Scientist: The target is a bacterial PIN domain-containing protein: MGQKRQTINRLPTVFIDSSVFFTAVNSPTGGSSKVFSLSREKFYLITSKVVLAETERNIRKKLLSFHLDRFFMLVNKLEVLEQLPNEKLIKKAEQAIVKKDAVILSEAKQAQADYLLTLDIKHFKTKKAKKFVMPTQIVTPKELLQ
The starting binder is an antibody Fv: VH: EVQLVESGGGLVQPGGSLRLSCAASEFTFSTKAMSWVRQAPGKGLEWVSVINQLGYAFYADSVKGRFTISRDNSKNTLYLQMNSLRAEDTGVYYCARLRFGLLDYWGQGTLVTVSS VL: DIQMTQSPSSLSASVGDRVTITCQASQDVSNYLNWYQQKPGKAPKLLIFDVSNLQTGVPSRFSASGSGTDFTFTISSLQPEDIATYYCHQNLNYVSTFGQGTRLEIK
Where do they meet?

Colleague: Mainly along the target's helices from K49 to K77 and the loop through E82, plus R40 and Y44. Numbering is sequential along each chain, not an antibody scheme. All structures and outcomes here come from computation, not from an assay.

Scientist: Heavy Y56 hydrogen-bonds to target E56 and R60 and lies against both and F72. What does Y to N at position 56 do?

Colleague: It is computed to be strongly unfavorable, and no reliable pose emerges. Asparagine is probably too short to replace the ring's contacts.

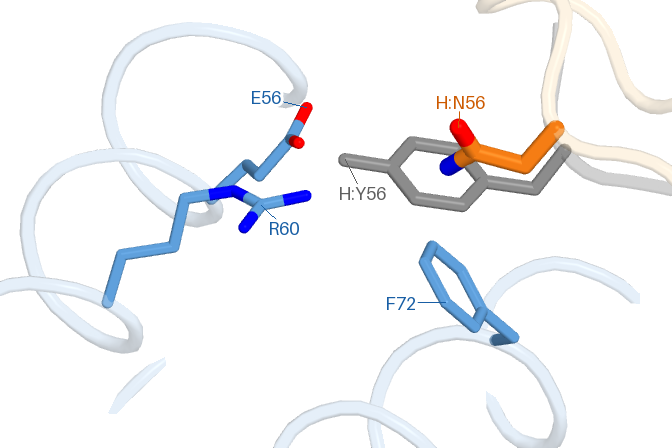
Heavy Y to N at position 56, overlaid on the incumbent's pose, with the old side chain gray, the new orange, and target E56, R60 and F72 blue. These views use one predicted model apiece and draw its polar contacts as dashes; the text counts only contacts that most of the models share.

Scientist: Heavy L54 rests on target L52 and F71. And L to P at position 54?

Colleague: That mutant is computed to be very unfavorable. Proline keeps only L52, and heavy K32 loses its salt bridge to target E79. Shorter reach and a constrained backbone may both hurt.

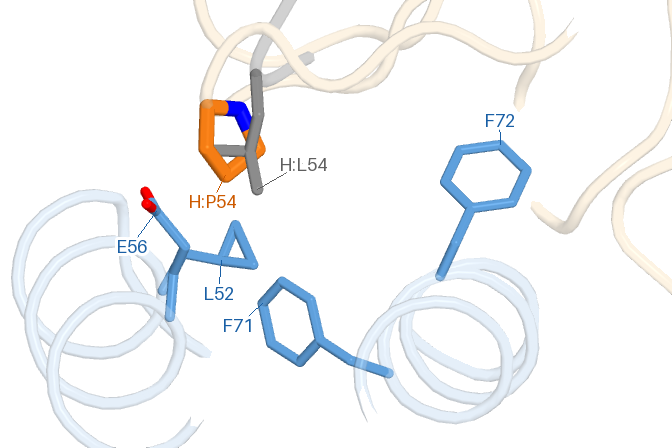
Heavy L to P at position 54, with target L52, E56, F71 and F72.

Scientist: Heavy F100 sits among target R40, Y44, K77, L78 and E79, its backbone bonded to R40. What about F to H at position 100?

Colleague: The mutation is computed to be highly unfavorable. Histidine keeps those neighbors and adds hydrogen bonds to R40 and the K77 to E79 backbone, while the heavy K32 bridge to E79 goes. The new bonds may not repay burying a polar ring.

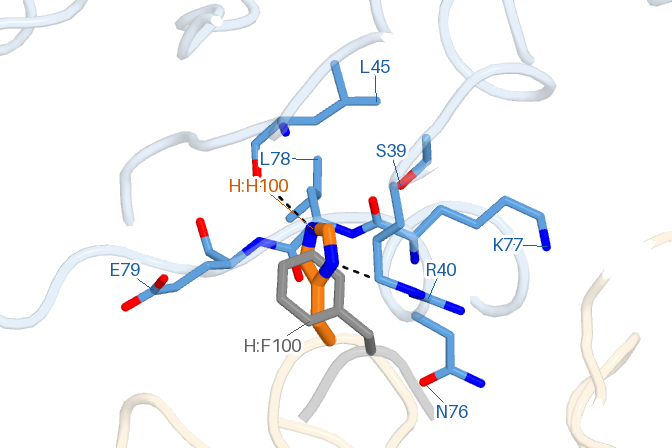
Heavy F to H at position 100, with target R40, K77, L78 and E79.

Scientist: Light Y94 leans on target D69. How does Y to R at position 94 fare?

Colleague: It is computed to be unfavorable. Arginine forms a salt bridge with D69, but such a pair may gain little when competing with water.

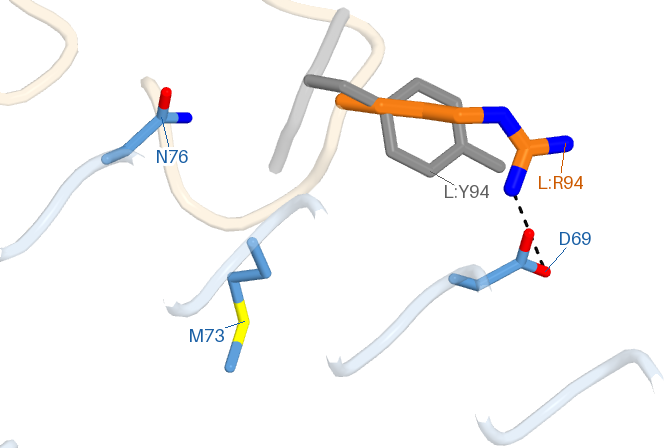
Light Y to R at position 94, with target D69, M73 and N76.

Scientist: Heavy N52 only grazes target F72. What follows from N to E at position 52?

Colleague: The effect is computed to be about neutral, so the incumbent stays. Glutamate reaches F72, though its charge may offset the added contact.

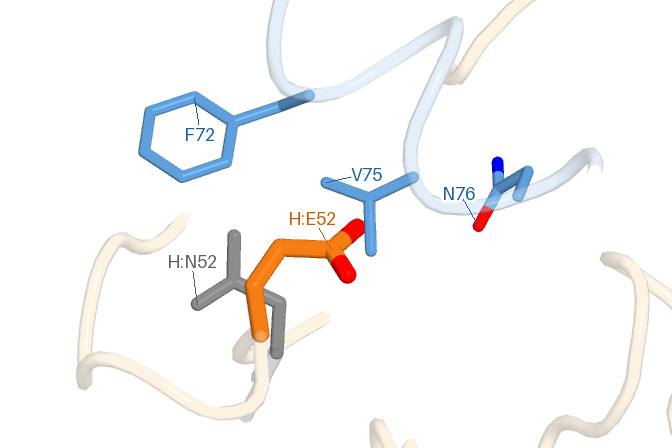
Heavy N to E at position 52, with target F72, V75 and N76.

Scientist: Heavy G101 just brushes target N76. And G to K at position 101?

Colleague: This one is computed to be severely unfavorable, with no trustworthy placement of the antibody. There may be no room for a long side chain.

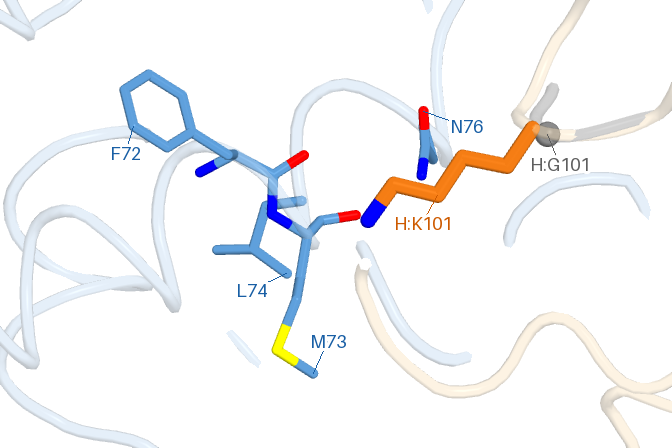
Heavy G to K at position 101, overlaid on the incumbent's pose, with target F72, M73 and N76.

Scientist: Light N93 touches target M73. What does N to E at position 93 do?

Colleague: The mutant is computed to be unfavorable. Glutamate hardly meets M73, light Y32 leaves target K77, and light Y94 leaves target D69. The heavy chain gains contacts, but these apparently fail to compensate for the loosened light chain.

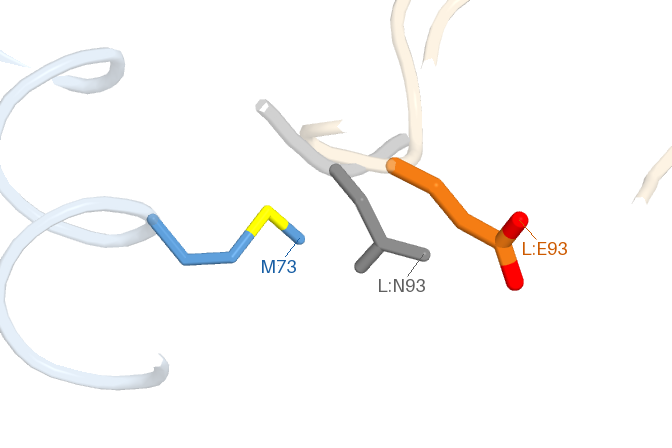
Light N to E at position 93, with target M73.

Scientist: Back at the heavy glycine beside target N76, what about G to R at position 101?

Colleague: Arginine is computed to be strongly unfavorable too, again without a dependable pose. Crowding, positive charge or lost backbone flexibility could explain both mutants.

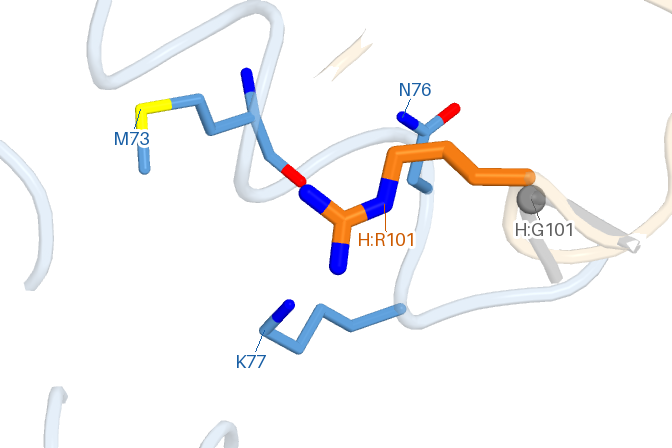
Heavy G to R at position 101, overlaid on the incumbent's pose, with target M73, N76 and K77.

Scientist: And for the light tyrosine against target D69, Y to Q at position 94?

Colleague: That is computed to be favorable and becomes the incumbent. Glutamine lies against target F72 and hydrogen-bonds to its backbone. A neutral amide engaging F72 seems to suit this spot better than tyrosine or arginine facing D69.

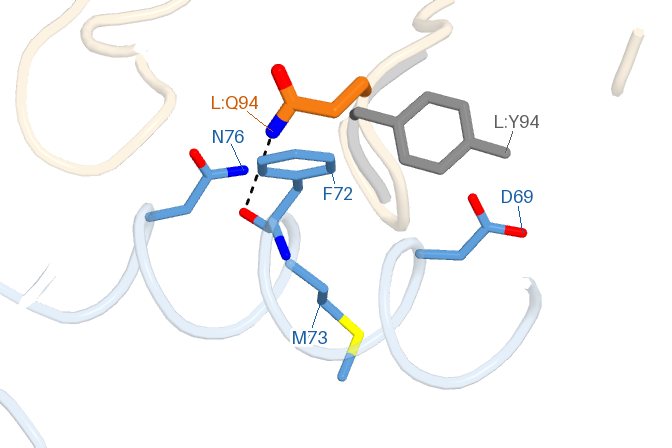
Light Y to Q at position 94, with target D69, F72, M73 and N76.

Scientist: In this incumbent, heavy T31 contacts target V80, L81 and E82. How about T to K at position 31?

Colleague: The change is computed to be very unfavorable. Lysine bonds to the L81 backbone but leaves V80 and meets target K49, where like charges may repel.

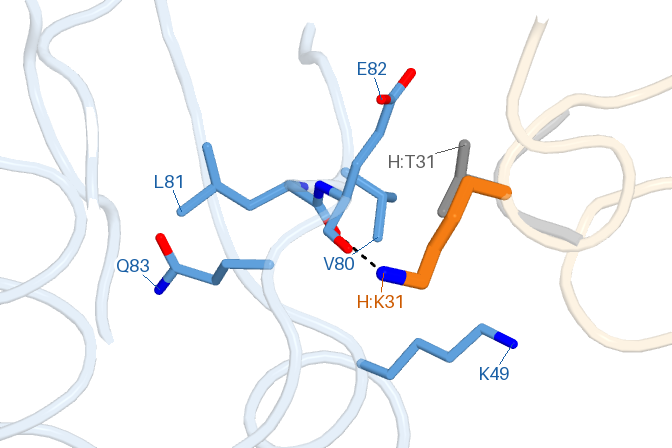
Heavy T to K at position 31, with target K49, V80, L81 and E82.

Scientist: Heavy F58 presses against target F72. What happens with F to L at position 58?

Colleague: Leucine is computed to be highly unfavorable. It holds no lasting target contact, and heavy L54 loses target F71. Reaching F72 probably takes the larger ring.

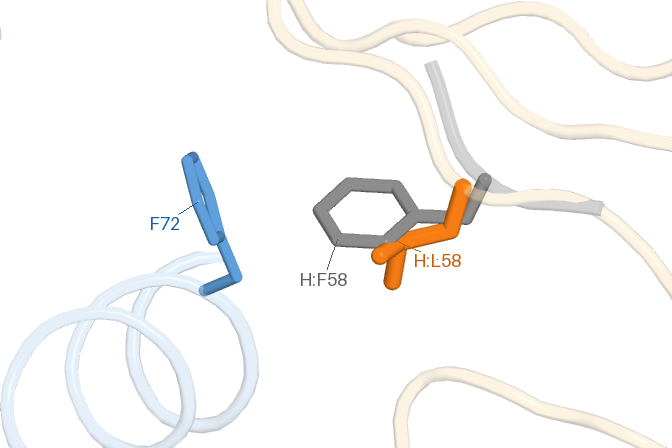
Heavy F to L at position 58, with target F72.

Scientist: Heavy Y56 now bonds to target E56 and touches F72. And Y to A at position 56?

Colleague: It is computed to be strongly unfavorable. Alanine retains only F72, and heavy L54 slips off target F71. As with asparagine, a small residue seems unable to span this surface.

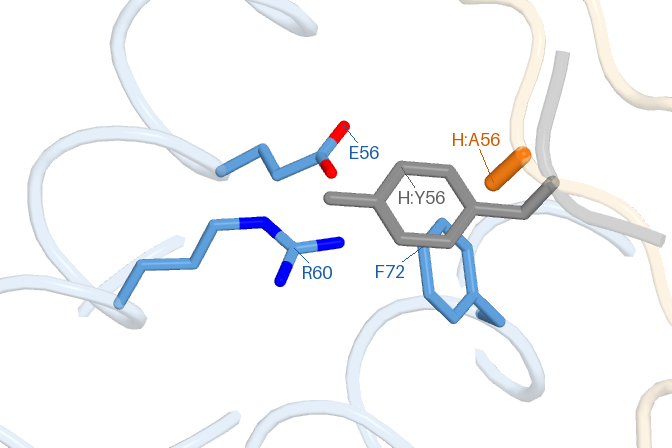
Heavy Y to A at position 56, with target E56, R60 and F72.

Scientist: Heavy R99 hydrogen-bonds to target Y44 and forms a salt bridge with E79. What of R to E at position 99?

Colleague: The reversal is computed to be severely unfavorable, leaving the pose uncertain. It likely turns attraction to E79 into repulsion.

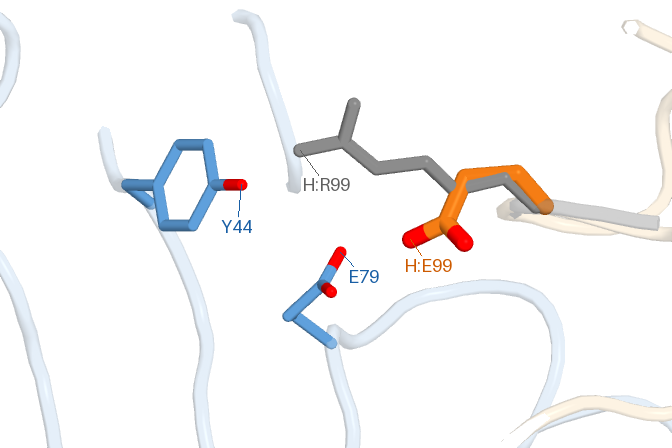
Heavy R to E at position 99, overlaid on the incumbent's pose, with target Y44 and E79.

Scientist: Heavy F100 still nestles among target R40, Y44 and K77 to E79. What about F to L at position 100?

Colleague: That is computed to be roughly neutral and is not kept. Leucine retains all but K77, and its backbone bonds to R40. Given the histidine result, nonpolar character seems to matter more than a ring.

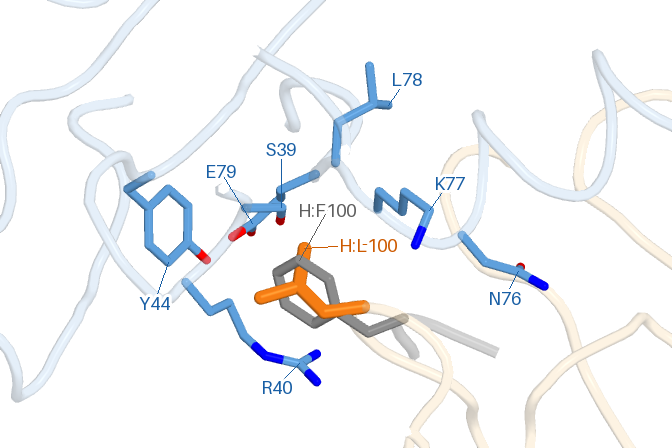
Heavy F to L at position 100, with target R40, Y44, L78 and E79.

Scientist: Light Y32 lies along target K77. How does Y to L at position 32 fare?

Colleague: The mutant is computed to be favorable and takes over as incumbent. Yet leucine scarcely reaches K77, and heavy L54 loses target L52, so the contacts don't explain the gain.

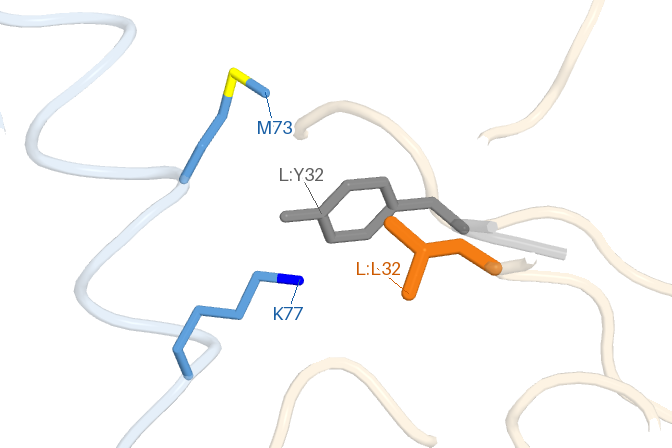
Light Y to L at position 32, with target M73 and K77.

Scientist: Heavy N52 still only skims target F72. And N to F at position 52?

Colleague: Phenylalanine is computed to be favorable, and it is carried forward. It covers target F72, V75 and N76. Heavy Q53 and L54 gain target L52, and heavy K32 pairs with target E82, while heavy Y56 gives up its hydrogen bonds and heavy L54 leaves target F71. An uncharged ring probably fills this largely nonpolar patch better than asparagine or glutamate.

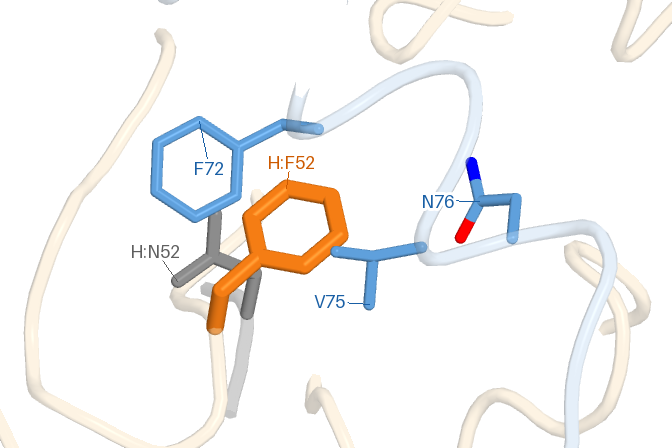
Heavy N to F at position 52, with target F72, V75 and N76.

Scientist: Which design is best overall?

Colleague: The one combining light Q94, light L32 and heavy F52. It is computed to be far more favorable than the start, with a confidently predicted interface: VH: EVQLVESGGGLVQPGGSLRLSCAASEFTFSTKAMSWVRQAPGKGLEWVSVIFQLGYAFYADSVKGRFTISRDNSKNTLYLQMNSLRAEDTGVYYCARLRFGLLDYWGQGTLVTVSS VL: DIQMTQSPSSLSASVGDRVTITCQASQDVSNLLNWYQQKPGKAPKLLIFDVSNLQTGVPSRFSASGSGTDFTFTISSLQPEDIATYYCHQNLNQVSTFGQGTRLEIK

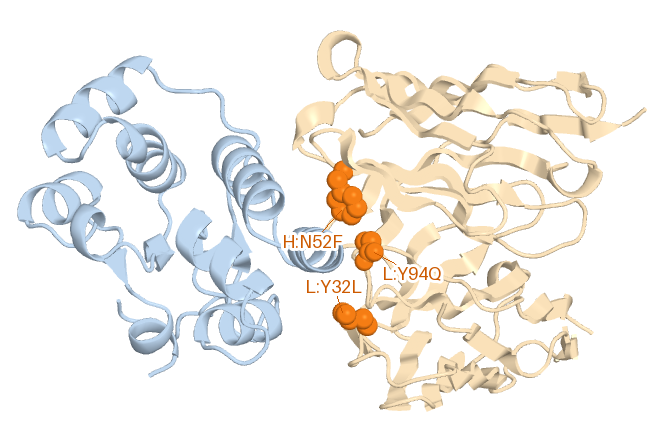
The final complex, with the target pale blue, the binder pale orange and the mutated side chains as orange spheres.

Scientist: So what does this target want from a binder?

Colleague: The predictions favor surrounding target F72 with aromatic rings at heavy 52, 56 and 58, and a neutral amide at light 94. They favor leucine at heavy 54 against target L52, phenylalanine or leucine at heavy 100 beside target Y44 and L78, and arginine at heavy 99 facing target E79. Leucine beats tyrosine at light 32, for unclear reasons.

They disfavor shrinking heavy 56 or 58, proline at heavy 54, histidine at heavy 100, acids at heavy 99 or light 93, and long basic side chains at heavy 31, heavy 101 or light 94. An extra hydrogen bond or salt bridge alone does not ensure better predicted binding.